# Minibinder mutations against a bacterial tyrosine-type recombinase/integrase

The target was a bacterial tyrosine-type recombinase/integrase.

Target sequence: MFDNRKHLTSREVERLLEAIKGSRNAPRDFCLVLLMYRHGLRVSEACRLRLDQVDTKSRQLHVTRLKGGLSTTHPLRGDELRAIQKWLSVRGKLKPESKAFFVSEQKKPLHRSTVNLSRWKSFCPIASAK

Starting binder sequence: MSLYEWLVEDFGFSEEFFDQIKSREEAEAMLEFLESDDGDDDFGEVQRDIMIAFLRVLLEDDYPFEGEEQ

The two are predicted to dock like this:
């Protein structure tokens, strides 16, 4: 059983971030996870993040909470700026028409979804036998 | 919050999904499946990548799966 919810440890997040570097969309996913962790964003808030909310020149992130709509400004640290710049380089090559900060391989804003268990169960007999 | 709880609550992974991973063999099989799977959902590609990363952390950390000896 995993631990109760309170705060992610920095070690857990660092291990996850290191593992993400091997993924197909590493620059995007690394930046997404890092920003979610450092700024306490839910995935829905991260998916709604716009380009104009990420200010690399002034090193500020403008956060809008979905509940309440209150905007706050958070400082960006050096490692976050490097992740943002790496993602923006990749994003720029995609030339998306969206103003969403994060986009899919199809150049569209991300939407929250759930991994489909039915495909897993049909693939892995061990899981289906249980 | 643990990494597991963060993935369930903030990324939208189901607890049922994690309940299916009870052994190292199941984690390894899931990793192989996800690495070969080419889902079409725009956000599903992020969730797949994150689960791949999570499984790699579990397998590298000698996570004590249920029933494993230490």
């Amino acid at each position: 059983m995993f631990d109760n919810r309170k705060h992610l440890t920095s070690r857990e997040v660092e291990r996850l971030l290191e593992a993400i570097k091997g993924s197909r969309n590493a620059p995007r996913d690394f930046c997404l996870v890092l920003l979610m962790y450092r700024h306490g964003l839910r995935v829905s808030e991260a998916c709604r993040l716009r380009l104009d909310q990420v200010d690399t020149k002034s090193r500020q992130l403008h956060v809008t909470r979905l509940k309440g709509g209150l905007s706050t400004t958070h400082p960006l640290r050096g490692d976050e700026l490097r992740a943002i710049q790496k993602w923006l380089s990749v994003r720029g090559k995609l030339k998306p028409e969206s103003k969403a900060f994060f986009v899919s391989e199809q150049k569209k804003p991300l939407h929250r979804s759930t991994v489909n268990l039915s495909r897993w169960k049909s693939f892995c007999p061990i899981a289906s036998a249980k | 919050m643990s990494l597991y709880e963060w993935l369930v609550e903030d990324f939208g992974f189901s607890e049922e999904f994690f309940d299916q991973i009870k052994s190292r063999e199941e984690a390894e099989a899931m990793l192989e499946f996800l690495e070969s799977d080419d889902g079409d959902d725009d956000f599903g590609e992020v969730q797949r990548d994150i689960m791949i990363a999570f499984l790699r952390v579990l397998l590298e950390d000698d996570y004590p799966f249920e029933g494993e000896e230490q």

All structures and outcomes described here were predicted by computer, and none was measured experimentally.

## p.Asp38Glu

Binder loop residue Asp38 formed a salt bridge with target Arg24. Lengthening it left predicted binding unchanged, so the starting binder remained the working design. Glu38 had no persistent contact, suggesting that the bridge contributed little.

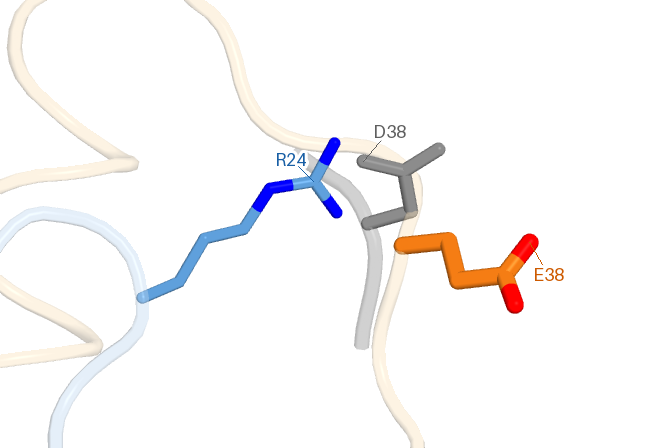
Binder p.Asp38Glu near target Arg24, with the old side chain gray, the new one orange and target residues blue. Here and below, any dashes link polar atoms that lie close in one sampled model; only those that persist from model to model count as bonds in the text.

## p.Phe13Ile/p.Asp62Gly

Binder Phe13 and Asp62 lay in loops without lasting target contacts. The pair was computed to be favorable, and this candidate became the working design. Neither replacement engaged the target, leaving the gain unexplained.

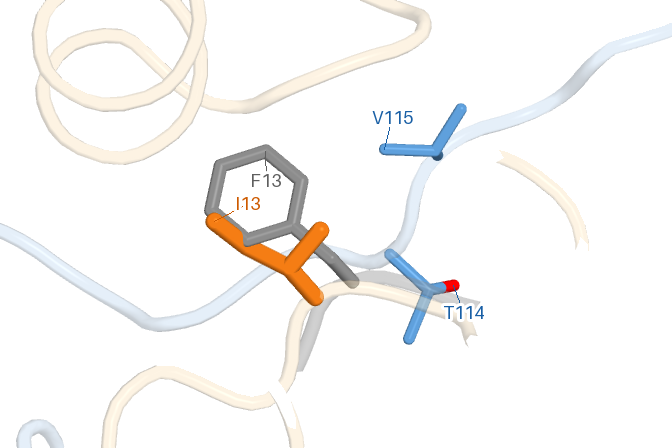
Binder p.Phe13Ile near target Thr114 and Val115.

## p.Phe43Trp/p.Glu45Ile

In binder helix 4, Phe43 rested against target Val115, while Glu45 paired with target Arg28 and contacted Ser104 and Glu105. The candidate was predicted to bind worse and was dropped. Trp43 reached target Leu32, Val43 and Cys47, among others, but Ile45 disengaged and binder Val46 lost its hydrophobic contacts. The larger ring may have displaced its neighbors.

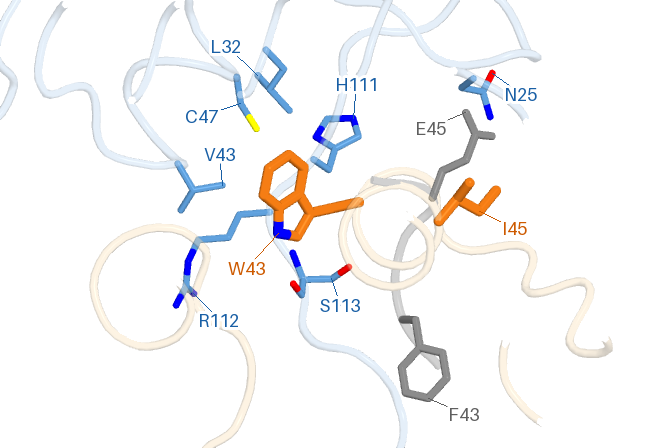
Binder p.Phe43Trp/p.Glu45Ile near target Leu32, Val43 and Cys47, with the old binder overlaid on the new pose.

## p.Asp42Pro

Binder loop residue Asp42 made a backbone hydrogen bond with target Asn116 and a salt bridge with Arg119. Predicted binding was similar with proline, which was not kept. Pro42 only grazed target Thr114 and Val115, so the aspartate's bonds appeared dispensable.

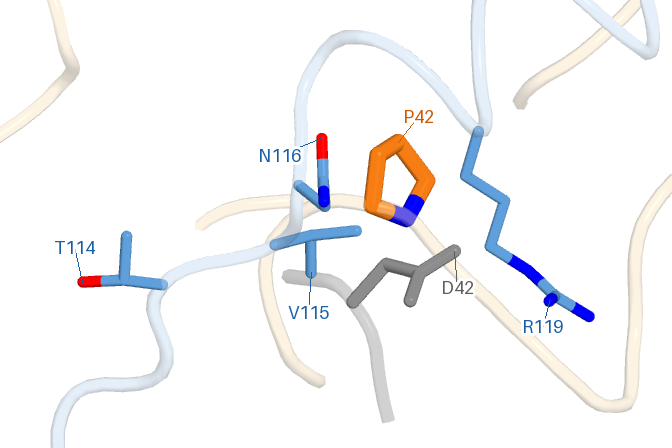
Binder p.Asp42Pro near target Thr114, Val115, Asn116 and Arg119.

## p.Glu26Gly/p.Asp61Glu

Binder Glu26, in helix 3, touched target Ile126, and loop residue Asp61 paired with target Arg15. The mutations were computed to be neutral and were set aside. Glu61 preserved the salt bridge, while Gly26 merely brushed target Trp120.

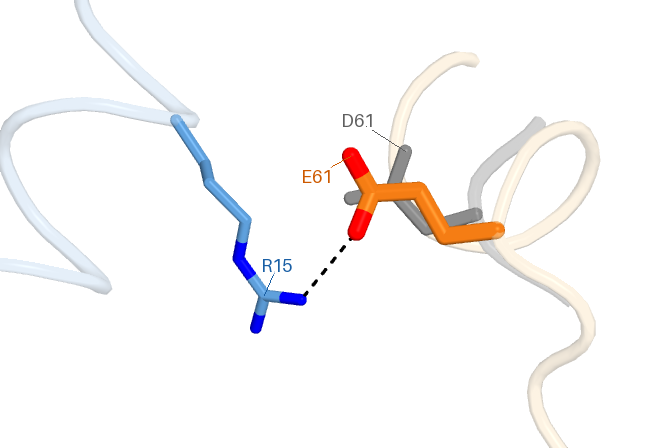
Binder p.Asp61Glu beside target Arg15.

## p.Asp10Glu/p.Ala29Met

Binder Asp10, in helix 1, contacted target Arg42 and the Val43 backbone; binder Ala29, in helix 3, touched target Trp120. No change in affinity was expected, and the working design stood. Glu10 formed a salt bridge with target Arg42 while Met29 lost contact, so the effects may have canceled.

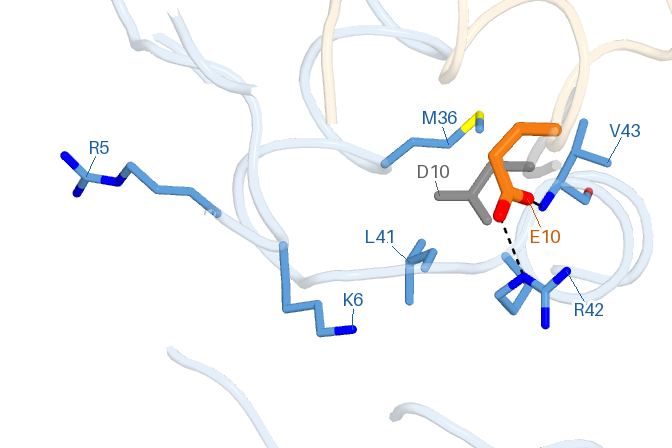
Binder p.Asp10Glu near target Met36, Arg42 and Val43.

## p.Glu45Ala/p.Gln47Glu

Binder Glu45 paired with target Arg28 but also lay near the like-charged Glu105. Binder Gln47, also in helix 4, lightly touched target Val43 and His111 through Ser113. The candidate was predicted to bind about equally well and was not adopted. The binder repositioned, and a new salt bridge from Glu47 to target Arg112 possibly offset the contacts lost at position 45.

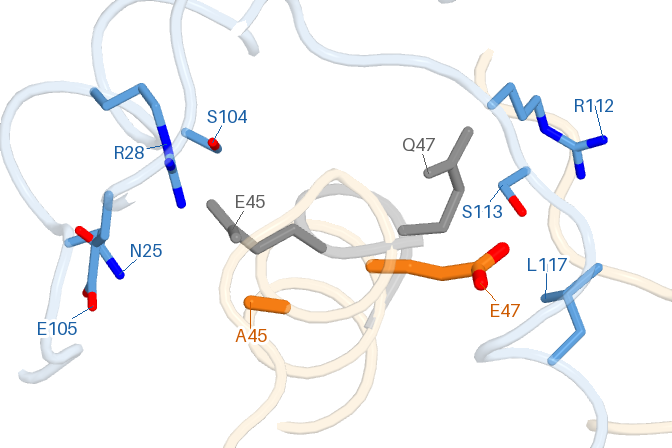
Binder p.Glu45Ala/p.Gln47Glu near target Arg28, Glu105 and Arg112.

## p.Ala29Gly/p.Val46Ser

Binder Ala29 touched target Trp120, and Val46, in helix 4, sat against target Leu32 and Leu110. Predicted binding was weaker, and both mutations were discarded. Ser46 hydrogen-bonded to target Arg28 and Asp29, perhaps a poor exchange for hydrophobic burial. Gly29 kept only faint contacts and may also have loosened its helix.

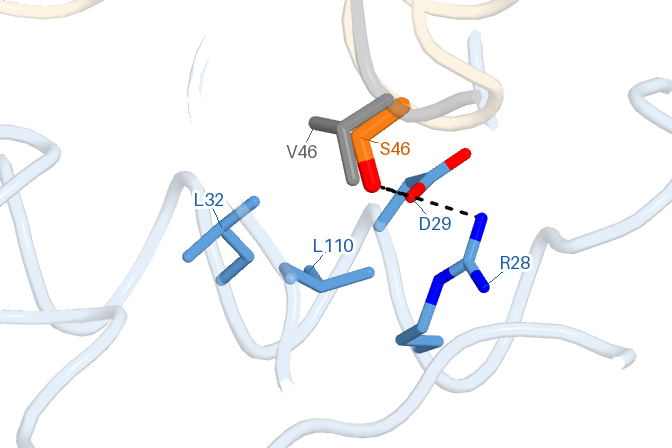
Binder p.Val46Ser near target Arg28, Asp29, Leu32 and Leu110.

## p.Asp42Gly/p.Asp61Glu

Binder Asp42 engaged target Asn116 and Arg119, while Asp61 paired with target Arg15. These mutations were expected to enhance affinity and entered the working design. Glu61 kept its bridge. Gly42 made little contact, but binder Asp38, Asp40 and Asp41 gained interactions with target Arg24, Val115 and Ser113, respectively. Glycine may have let the loop settle, although its effect was not isolated.

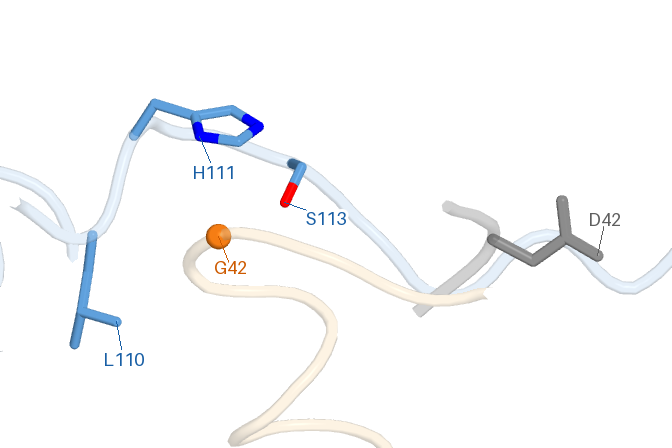
Binder p.Asp42Gly near target Leu110, His111 and Ser113, with the old binder overlaid on the new pose.

## p.Asp40Pro

In the same binder loop, Asp40 touched target Val115 and hydrogen-bonded to the Asn116 backbone. Predicted binding was stronger with proline, which was carried forward. The binder moved, placing Pro40 against target Trp120 and binder Asp10 against target Arg42. Proline's nonpolar ring plausibly suited the tryptophan while restraining the loop.

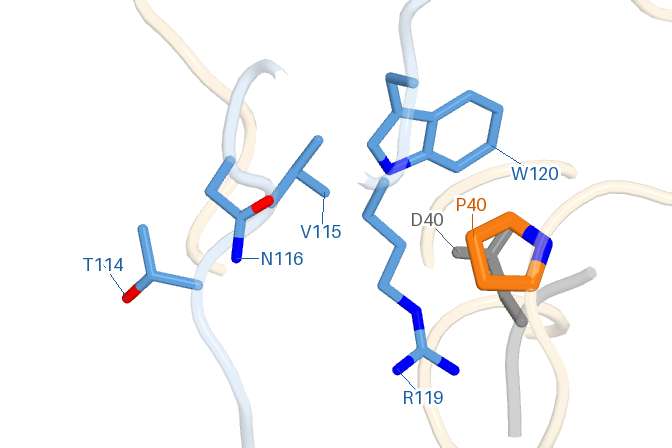
Binder p.Asp40Pro near target Val115, Asn116 and Trp120.

## p.Phe17Leu/p.Gln20Leu

In binder helix 2, Phe17 lacked a stable target contact and Gln20 skimmed target Ala127. The pair was computed to be unfavorable and was rejected. Leu17 met target Leu117 and Trp120, and Leu20 met target Ile126 and Ala127. However, binder Pro40 left Trp120 and binder Gly12 lost its backbone bond to target Val115, losses that may have outweighed the additions.

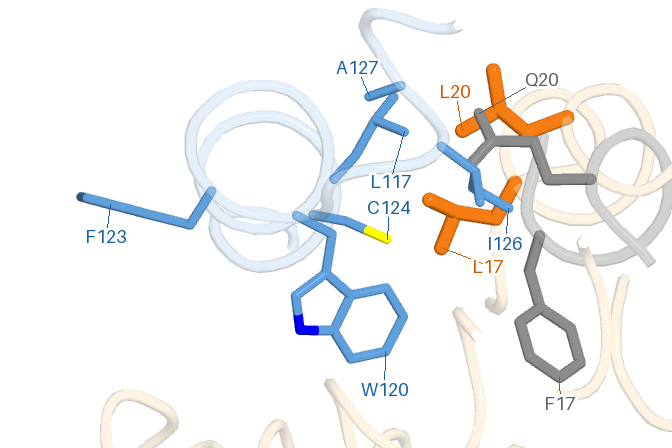
Binder p.Phe17Leu/p.Gln20Leu near target Leu117, Trp120, Ile126 and Ala127.

## p.Phe54Tyr

Binder Phe54, in helix 4, had marginal contact with target Leu16. Adding a hydroxyl was computed to be neutral, and the working design was unchanged. Tyr54 made the same faint contact.

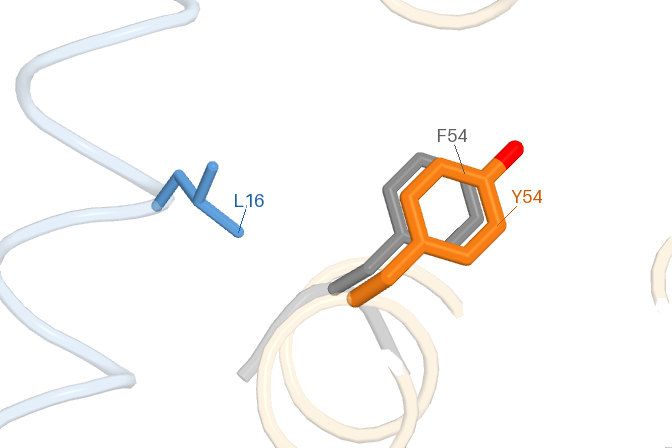
Binder p.Phe54Tyr near target Leu16.

## p.Phe33Glu/p.Ala53Trp

Binder Phe33, in helix 3, lay against target Phe123; Ala53, in helix 4, fitted against target Ala19 and Ile20. This candidate was predicted to bind far worse and was abandoned. Glu33 placed a charge beside Phe123, while Trp53 spread over target Arg15, Leu16 and Ala19. Binder Val46 and Asp49 lost contacts, suggesting that tryptophan pried helix 4 away, though either mutation could have been responsible.

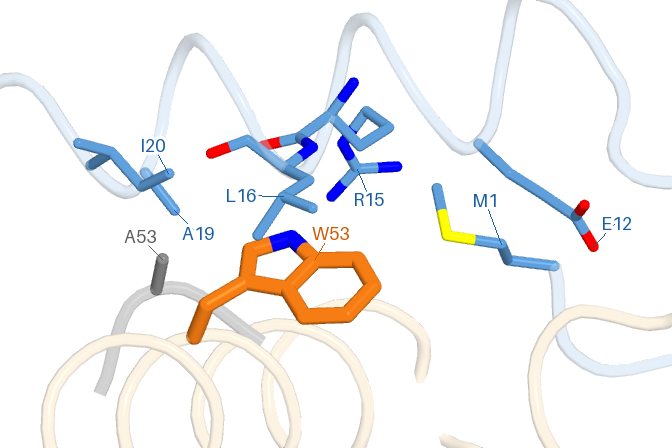
Binder p.Ala53Trp near target Arg15, Leu16, Ala19 and Ile20.

## p.Met51Phe/p.Glu61Leu

Binder Met51, in helix 4, contacted target Trp120, and Glu61 paired with target Arg15. The substitutions were expected to reduce affinity and were not retained. Phe51 lost contact, and Leu61 touched Arg15 without complementing its charge. Either loss could have mattered.

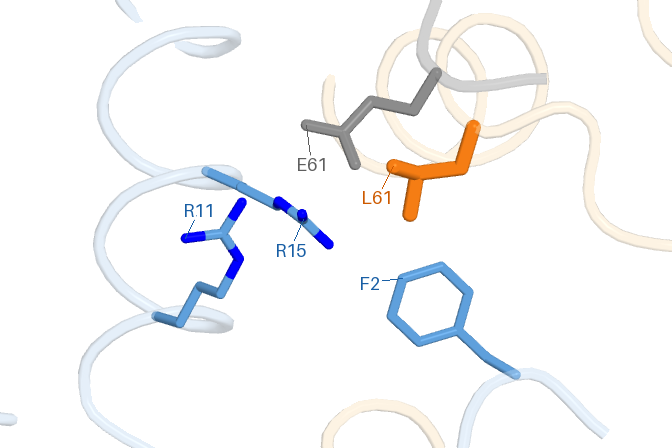
Binder p.Glu61Leu near target Phe2, Arg11 and Arg15.

## p.Phe43Met

Binder Phe43 now nestled among target Val43, Cys47, His111 and Arg112. With methionine, predicted binding was weaker, so phenylalanine stayed. Met43 made backbone bonds to target His111 and Ser113 but packed against Val43 alone, and binder Asp10 lost contacts. Given the earlier tryptophan candidate, phenylalanine's size and shape seemed to fit this site best.

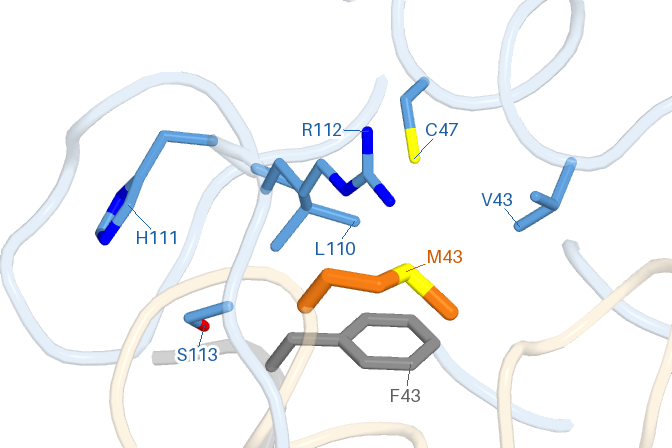
Binder p.Phe43Met near target Val43, Cys47, His111 and Arg112.

## p.Glu28Lys/p.Phe54Tyr

Binder Glu28, in helix 3, had no sustained target contact, and Phe54 grazed target Leu16. The candidate was predicted to bind better and became the working design. Neither replacement added contacts, but binder Tyr63 engaged target Glu12 while binder Glu61 released target Arg15. Because p.Phe54Tyr alone had been neutral, the gain probably required Lys28, perhaps through reducing the binder's large negative charge.

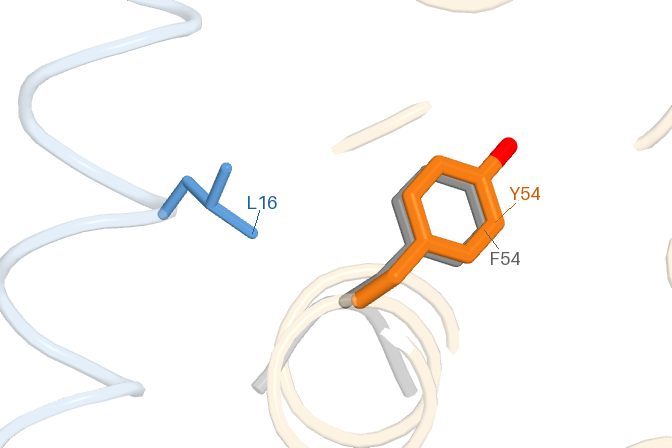
Binder p.Phe54Tyr beside target Leu16.

## p.Gln47Phe

Binder Gln47 now hydrogen-bonded to the target Ser113 backbone and touched Val115. Phenylalanine was computed to be highly unfavorable and was discarded. Phe47 reached target Trp120, but its ring could not supply the hydrogen bond. Binder Met1 and Asp10 also lost contacts, suggesting wider disruption.

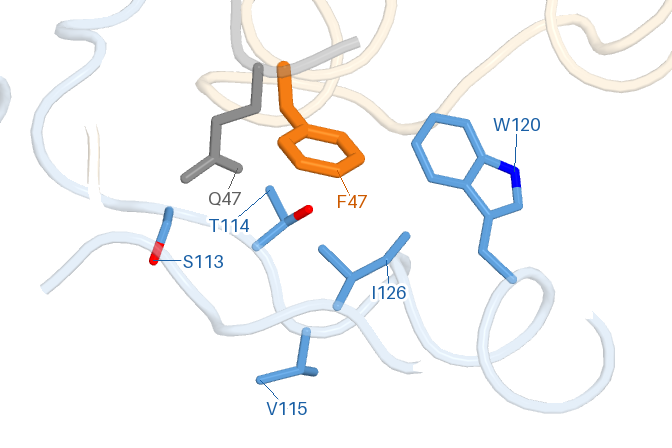
Binder p.Gln47Phe near target Ser113, Val115 and Trp120.

## p.Gln47Asp

This mutation gave a shorter, acidic residue to binder position 47, where glutamine contacted target Ser113 and Val115. Predicted binding was much weaker, and glutamine stayed. Asp47 formed a salt bridge with target Arg112 as the binder moved. The longer glutamate had been tolerated in an earlier pair, so reach may have mattered more than charge.

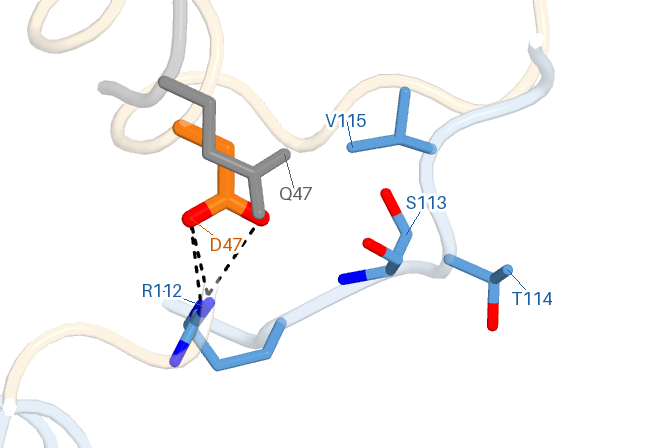
Binder p.Gln47Asp near target Arg112, Ser113 and Val115.

## p.Asp10Met/p.Gly62Glu

Binder Asp10 paired with target Arg5, touched Arg42 and hydrogen-bonded with Val43 and Arg112; binder Gly62 brushed target Arg15. The pair was expected to reduce affinity and was dropped. In the altered pose, Met10 kept only the Arg42 contact and Glu62 had none. Since glutamate had been tolerated at position 10, losing the acid was a plausible, though not isolated, cause.

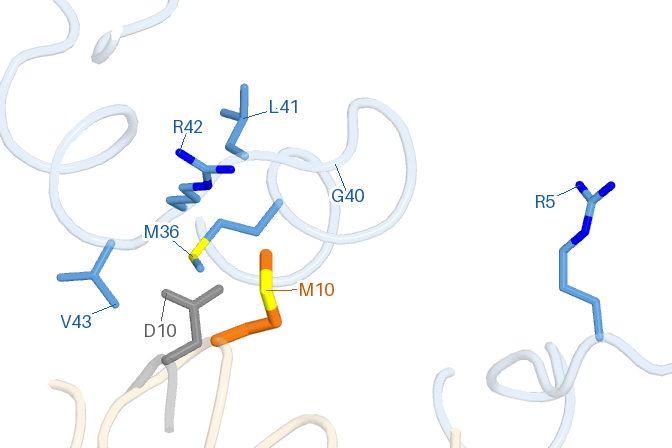
Binder p.Asp10Met near target Arg5, Arg42 and Val43.

## Final design

The best design carried p.Phe13Ile/p.Glu28Lys/p.Asp40Pro/p.Asp42Gly/p.Phe54Tyr/p.Asp61Glu/p.Asp62Gly. It was predicted to bind far better than the starting binder, with a confidently modelled interface.

Final binder sequence: MSLYEWLVEDFGISEEFFDQIKSREEAKAMLEFLESDDGPDGFGEVQRDIMIAYLRVLLEEGYPFEGEEQ

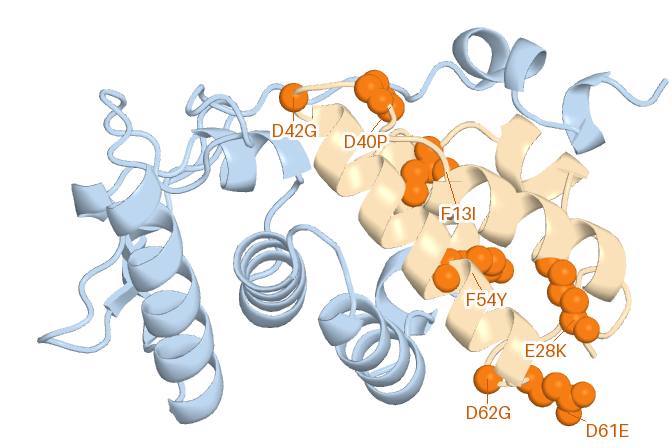
The final complex, with the target pale blue, the binder pale orange and side chains differing from the start as orange spheres.

## What the predictions favored

Binder helices 1 and 4 carried much of the interface. In helix 1, Trp6 and Phe11, neither of them mutated, covered target Val33 and Met36, and the predictions favored an acid at position 10 near target Arg5 and Arg42. In helix 4, the clearest preferences were phenylalanine at 43, against target Val43 and Cys47, and glutamine at 47, bonded to the target Ser113 backbone.

Proline was favored at binder position 40, beside target Trp120. Paired mutations suggested, less firmly, keeping binder Phe33 and Met51 against that same tryptophan, a hydrophobic residue at 46 against target Leu32, and a small one at 53 against target Ala19 and Ile20.

Every adopted candidate replaced an acidic binder residue with a nonacidic one, and salt bridges from binder positions 38, 42 and 61 appeared dispensable. The predictions thus favored trimming peripheral acids, while avoiding bulky or charged replacements that gained new contacts at the expense of established packing and hydrogen bonds to the target backbone.